The target is the co-chaperone protein HscB homolog from Candidatus Enterovibrio luxaltus, or possibly one domain of it.

Target sequence: MNYFELFGLLCHFKLDTGSLALKFRELQRRFHPDRFTTASEQDRLLAVQKASFINEAYQTLHDPVRRAEYMLSLNELDLYNEQQTMQESTFLMQQMKLRAELNEIAESNQVGVLLFNFEQKTTAIYNALLLELENELRDAKWATAATLVHKLKFLVKLKQEIERIEDRLLC

Starting minibinder sequence: MFDEETVEFVVRRYERGGSEELARNVREVLERALREGDEETLIRLLVFYLIGSDEEVEEFVREVRR

In silico complex, binder last:
């Protein structure tokens, strides 16, 4: 049983996140360990295992990048052995430049305003890649989709760095 | 194109993290790769730098030095 089947969903990249959330809450209530406090030890262990599986499935499908990775794994693609192209070298240079820009922003006396603008720019890049990924997955272009997932991981990591800097500003 | 400024930028992260041994090893691998035109090693190390963990970088550098 795959994660889409667990939630009664078609295996599509574009899904109704509201429907996913409703199905998740329904399953979470049904298999919550607190409902098994008087059950046998074996039944309590099974409930914990089911709750863990439901949570993992939700976390995977809720995040667009993890969702795409999961869909690629269902098609048995070898994601870690793909060769880099000149486009990837250009993309890496772009990522290095973004990191250098972020470091300069972090040391600026206008960090709040600059960081907000930087986040808007990087979010636009992320959203453009997601749209392209949706199209490639719809067309079953698995190799191209794998490349896009790989690129999106760079943006996810960059967003984490932005959040780390924002947290320091609030403290 | 990757150059000596790239090396300094990457190495600085590990120097600031307090791991001088890792910083030294990363510098050694990057400088060797630039000198020899080993673009594959440069790209792989930069990928680990950008999205990997310090442990993955350390393991990669150890592997390349063999």

Every structure and every change in binding described here is a computed prediction, and none has been measured.

Q: What happens when V47L lengthens a side chain on the binder's third helix?

A: The variant is predicted to bind far worse. V47 rests against the target's F154, whereas with leucine the model finds no reliable placement for the binder. Both residues are hydrophobic, so the likely problem is size or shape. The starting design remains the parent sequence.

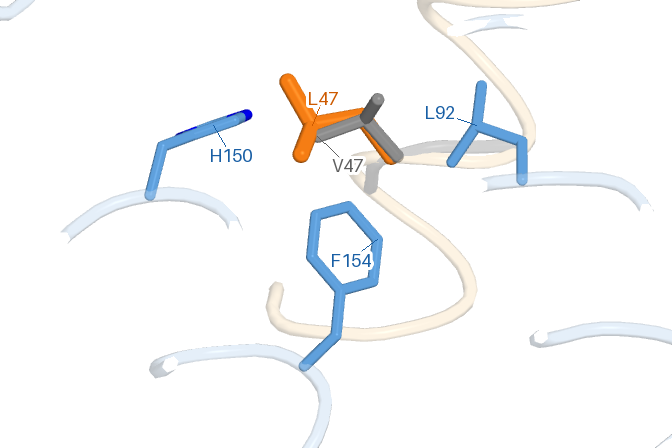
V47L laid onto the parent's pose near the target's L92, H150 and F154, with the old side chain gray, the new one orange and target residues blue. These views use one predicted model apiece and draw its polar contacts as dashes; the text counts only contacts that most of the models share.

Q: On the same helix, what does removing a hydroxyl with Y49F do?

A: The modelled interface improves greatly. Tyrosine and phenylalanine both lie against the target's M96, so the contacts alone do not explain the gain. Plausibly, a purely nonpolar ring suits methionine's greasy surroundings, where a hydroxyl would be costly to shield from water. This variant becomes the parent sequence.

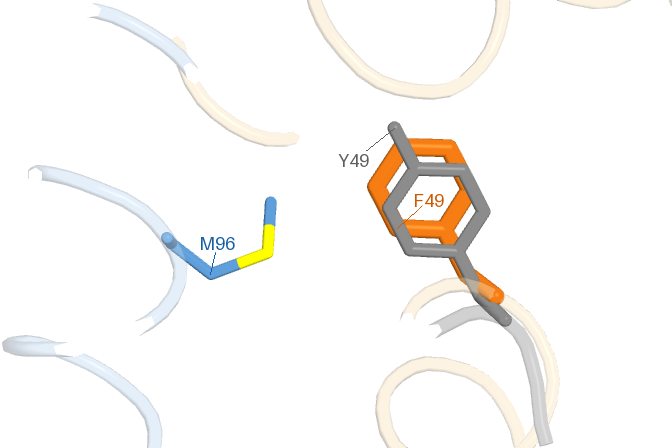
Y49F beside the target's M96.

Q: T6, on the binder's first helix, only grazes the target's M96. How does T6F fare?

A: It is expected to hurt badly. The new ring does settle against M96, but the binder's F49 loses that same partner, F2 leaves the target's M93, and I43 leaves the target's L92. The added bulk seems to displace existing packing, and T6 is kept.

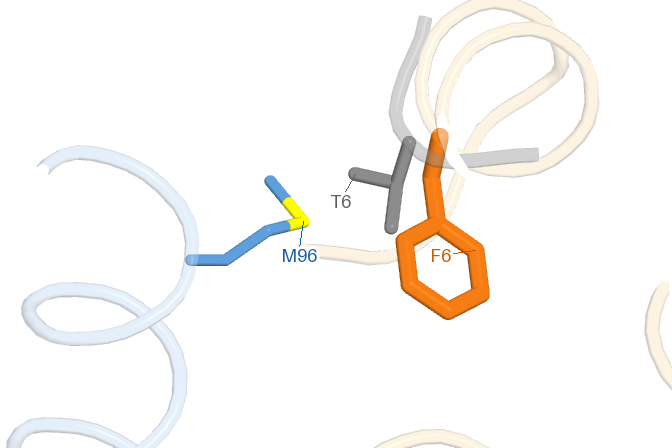
T6F with the target's M96.

Q: What follows from L50K, which puts a positive charge on the third helix?

A: This mutation is predicted to diminish binding sharply. L50 nestles among the target's M96, R99 and F154, and its backbone forms a hydrogen bond with R99. With lysine, no dependable pose emerges. Burying a charge in a largely nonpolar site, next to an arginine, is probably too costly, and leucine stays.

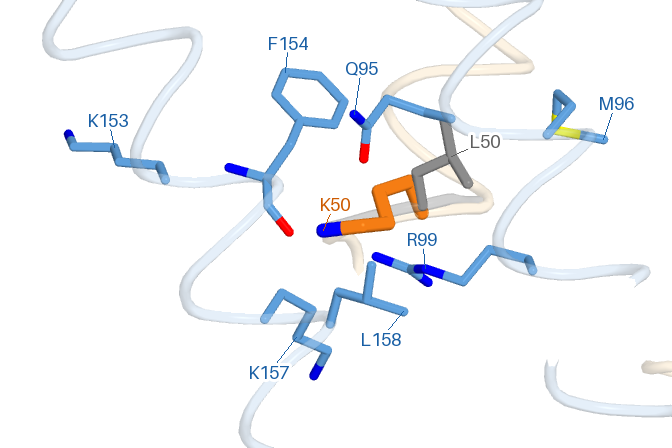
L50K laid onto the parent's pose, among the target's Q95, M96, R99, K153, F154, K157 and L158.

Q: One residue along, what is the effect of the aromatic ring in I51F?

A: The modelled interface deteriorates severely. I51 contacts the target's F154, and phenylalanine reaches both F154 and K153. However, the binder's V47 comes away from the target's L92 and F154, and the backbone hydrogen bond from L50 to R99 disappears. The ring may prop this end of the helix out of position, and the mutation is dropped.

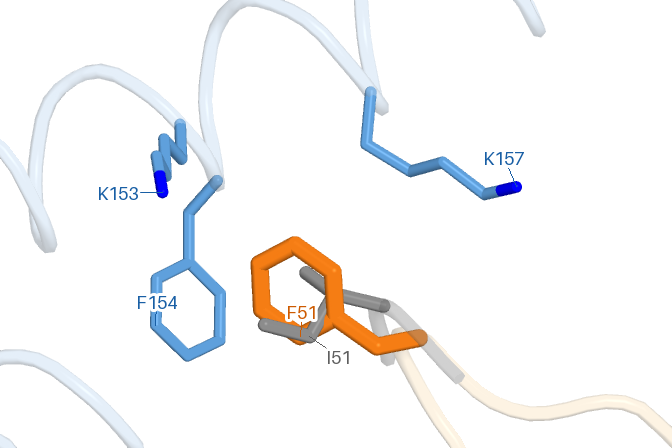
I51F next to the target's K153, F154 and K157.

Q: What does E40D, a shorter acid early in the third helix, do?

A: Predicted binding is essentially unchanged. Neither glutamate nor aspartate keeps a lasting contact with the target, and the charge is preserved, which fits a neutral result. The parent sequence retains E40.

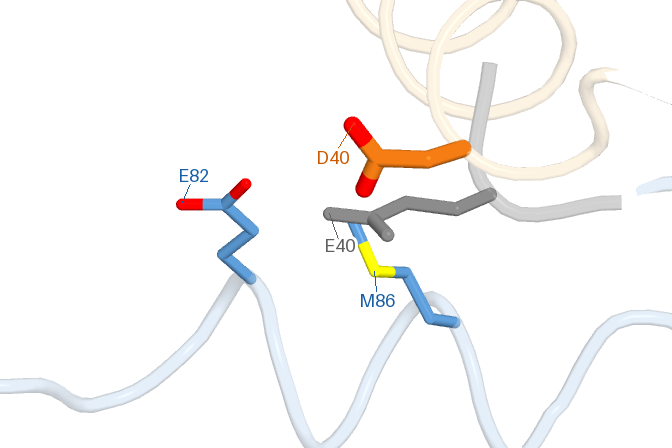
E40D with the target's E82 and M86.

Q: How does position 47 respond to tryptophan, in V47W?

A: Binding is predicted to be much worse. In the parent sequence, V47 touches the target's L92 and F154. Tryptophan keeps F154 and reaches M86 and H150, but gives up L92. Since leucine also fares badly, the position seems to suit a compact side chain, however many neighbours a larger one can touch. Valine stays.

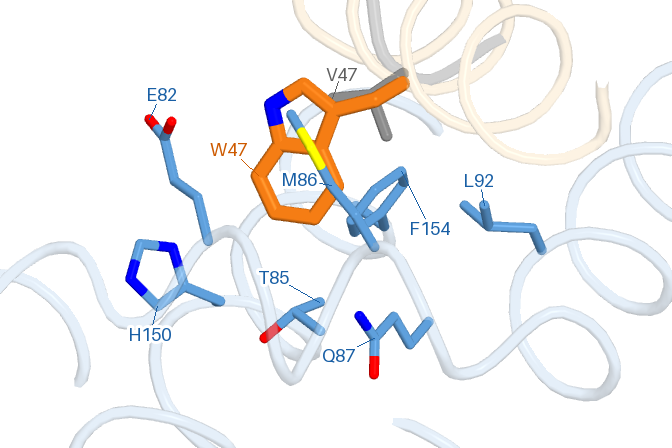
V47W among the target's E82, T85, M86, Q87, L92, H150 and F154.

Q: R16, on the first helix, forms a salt bridge with the target's E107. What happens with R16M?

A: The mutation is expected to make little difference. Methionine loses the salt bridge and finds no stable partner in its place. An ion pair exposed to water often contributes little, because water solvates the separated charges well, and that may apply here. R16 remains in the parent sequence.

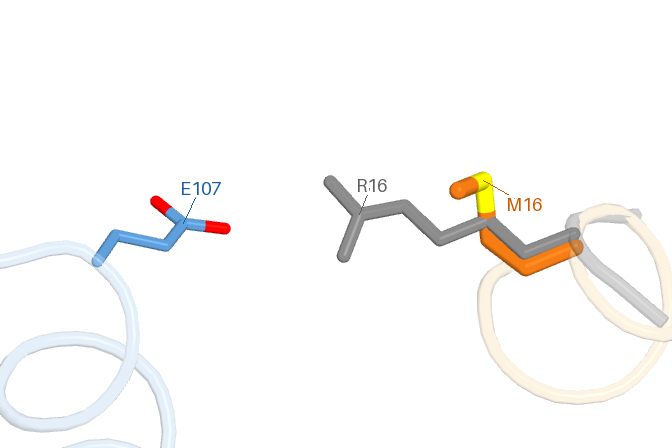
R16M and the target's E107.

Q: What comes of trimming position 51 to a methyl group with I51A?

A: The variant is predicted to bind worse, though the drop is smaller than with phenylalanine. Alanine still touches the target's F154, but the binder's L46 loses its contact with M96. Isoleucine probably supplies about the right bulk to seat the helix, and it is retained.

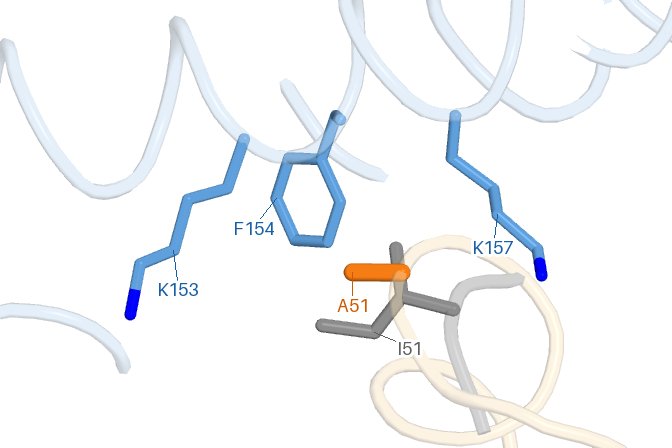
I51A near the target's K153, F154 and K157.

Q: With the target's R99 close by, what does the negative charge of L50E do?

A: It is predicted to diminish binding drastically. Leucine's contacts with the target's M96, R99 and F154 give way to a complex that cannot be modelled with confidence. Both charges fare badly here, which suggests that nonpolar packing matters more than any possible pairing with arginine. L50 is kept.

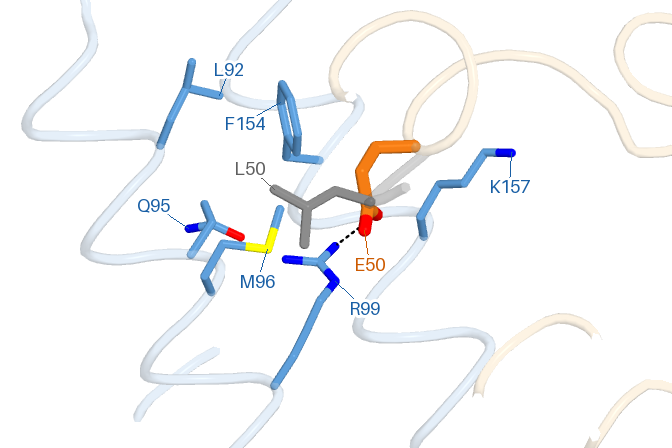
L50E with the target's L92, Q95, M96, R99, F154 and K157.

Q: Back on the first helix, what happens when F9I swaps a ring for a branched chain?

A: The mutation is predicted to boost binding. F9 lies against the target's M96, R99, A100 and N103. Isoleucine keeps the contacts with M96, R99 and A100, while its backbone makes a hydrogen bond to N103. The binder's R12 now leans on N103 and forms salt bridges with E104 and E107, although R16 loses its bridge to E107 and V47 leaves F154.

The smaller hydrophobic side chain may let the first helix settle more snugly. This variant, carrying Y49F and F9I, becomes the parent sequence.

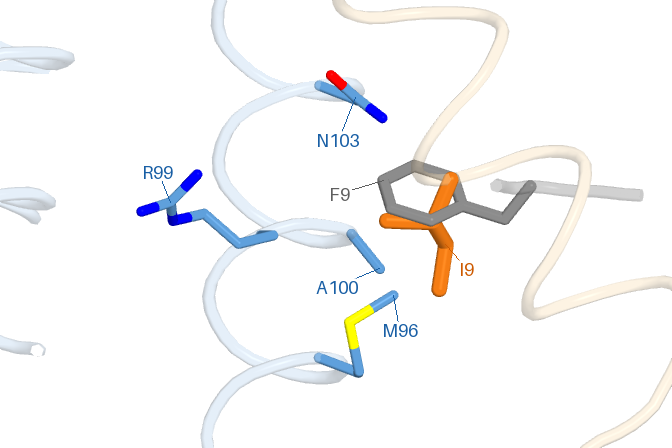
F9I beside the target's M96, R99, A100 and N103.

Q: And what does lysine do at that position, in I9K?

A: The variant is predicted to bind far worse. Isoleucine covers the target's M96, R99 and A100, but lysine leaves the binder without a convincing pose. This patch accepts both phenylalanine and isoleucine, so it likely needs a nonpolar partner, and R99 may also repel the new charge. I9 stays.

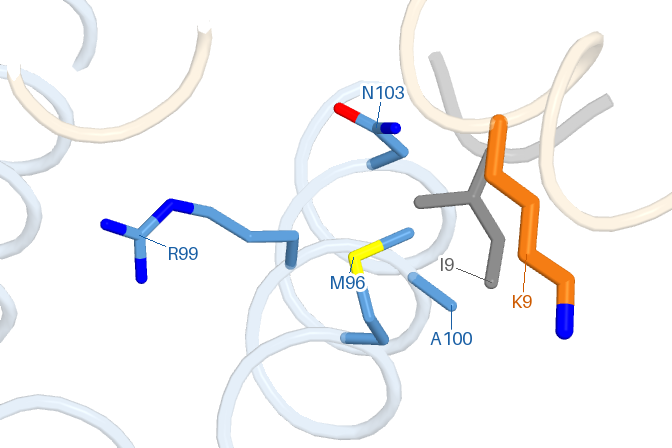
I9K with the target's M96, R99, A100 and N103.

Q: How does the third helix take I51K?

A: The modelled interface deteriorates markedly. Lysine touches the target's F154, as isoleucine does, but on the binder's first helix I9 loses its contact with R99 and its hydrogen bond to N103, and R12 also leaves N103. Repulsion from the target's nearby K153 and K157 may contribute. Together with phenylalanine and alanine, this points to a medium-sized nonpolar residue, and I51 remains.

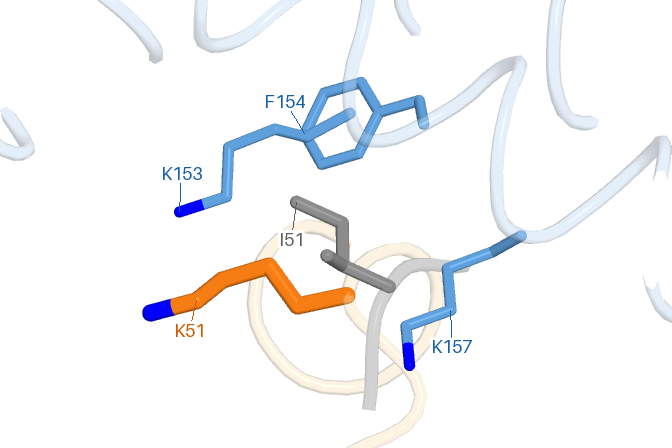
I51K alongside the target's K153, F154 and K157.

Q: What is the effect of removing a first-helix charge with E8S?

A: Predicted binding stays about level. Glutamate and serine each just brush the target's N103, so this position appears peripheral even though it adjoins I9. The parent sequence is unchanged.

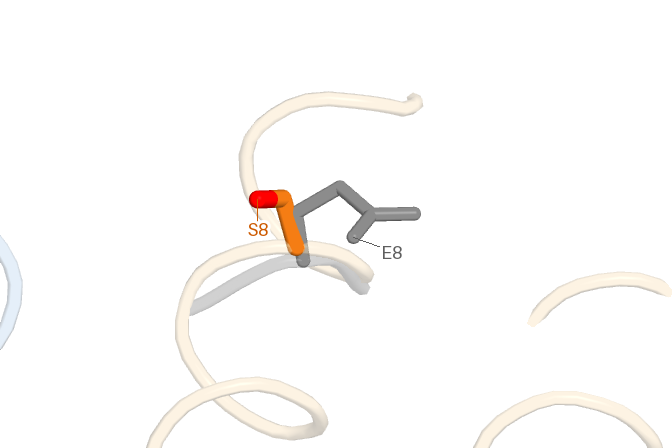
E8S, with no target residue close enough to be drawn.

Q: What happens when F49N places a small amide on the third helix?

A: This is expected to hurt binding substantially. F49 presses against the target's M96 and R99, which asparagine hardly reaches. The binder's V10 gains contact with M96 and I51 with K157, but I9 loses its hold on R99 and N103, and R12 on N103. With phenylalanine ahead of both tyrosine and asparagine, the site seems to favor a large side chain free of polar groups. F49 is kept.

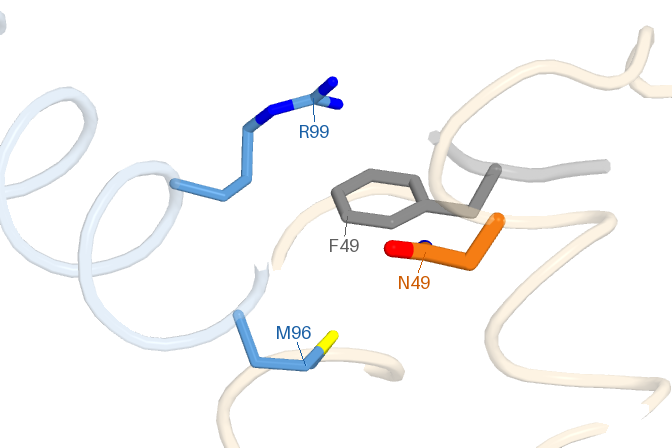
F49N next to the target's M96 and R99.

Q: What does L34V do on the binder's second helix?

A: It is predicted to diminish binding. Neither residue has a persistent contact with the target, so the interface offers no explanation. Valine is shorter and less suited to a helix than leucine, and might unsettle the binder's own fold. L34 stays.

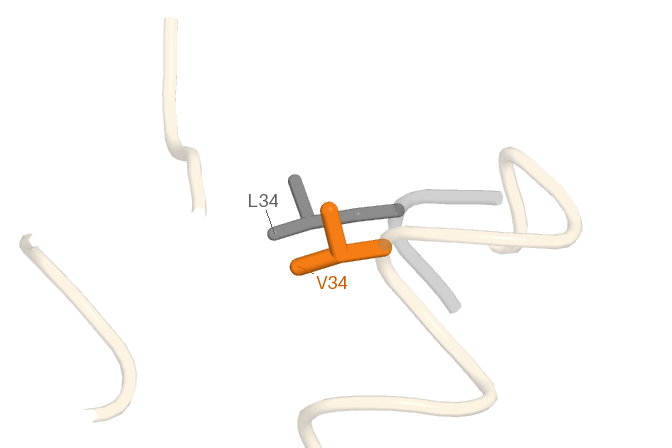
L34V, with no target residue near enough to appear.

Q: F2 sits in the loop at the binder's N-terminus. What follows from F2W?

A: The variant is predicted to bind much worse. Tryptophan meets the target's M93, as phenylalanine does, but the binder shifts its pose. Its T6 now contacts M93 and M96 and its L46 contacts L92, while I9 parts from R99 and N103, and R12 from N103. The larger ring seems to be accommodated at the expense of contacts farther along the first helix, and F2 is retained.

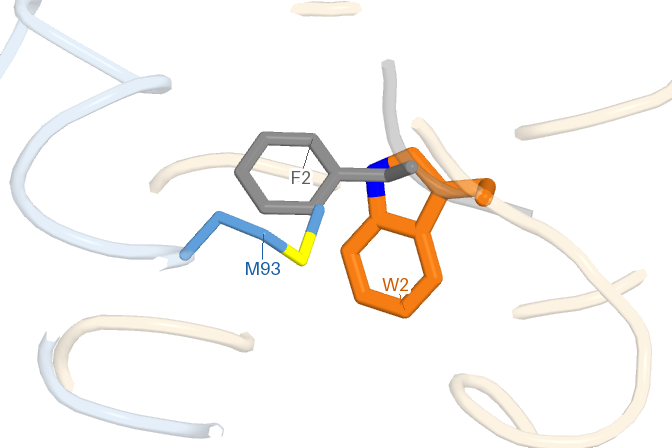
F2W at the target's M93, with the old binder laid onto the new pose.

Q: What happens when R44V replaces an arginine on the third helix?

A: The modelled interface deteriorates steeply. Neither arginine nor valine holds a steady contact with the target, and the binder's I51 even gains one with K153, so the contacts leave the result unexplained. Arginine may support the helix or provide useful charge at a distance. The parent sequence keeps R44.

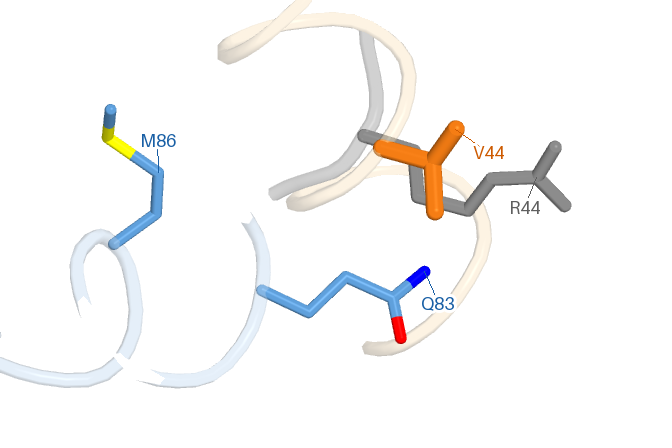
R44V with the target's Q83 and M86.

The best design overall carries Y49F and F9I. It is predicted to bind far better than the starting design, with a confidently modelled interface.

Final sequence: MFDEETVEIVVRRYERGGSEELARNVREVLERALREGDEETLIRLLVFFLIGSDEEVEEFVREVRR

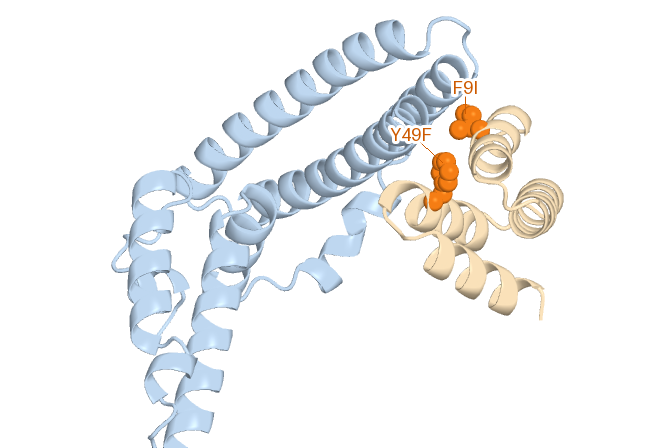
The whole final complex, with the target pale blue, the binder pale orange and the side chains that differ from the start as orange spheres.

The predictions favor a close nonpolar fit to the target's helical surface around M96, R99 and F154. On the binder, that means a branched hydrophobic residue such as isoleucine at 9, phenylalanine at 49 and leucine at 50, with L46 also resting on M96. Around these, the preferred residues are a compact valine at 47, isoleucine at 51 against F154, and phenylalanine at 2 against M93.

Polar contacts border this patch. The binder's R12 pairs with the target's E104 and E107, and R13 pairs with E161 while lying near the like-charged R164, though neither position is tested by mutation. R16 contacts N103, A106 and R168 in the final model, but is replaceable in an earlier parent sequence. Backbone hydrogen bonds link the binder's I9, L50 and G52 to the target's N103, R99 and K157, respectively.

The predictions disfavor lysine at binder positions 9 and 51, either charge at 50, polar groups at 49, extra bulk at 2, 6, 47 or 51, and shrinking 51 to alanine. They tolerate the changes tried at 8 and 40, but favor keeping L34 and R44 over valine, even though neither steadily touches the target.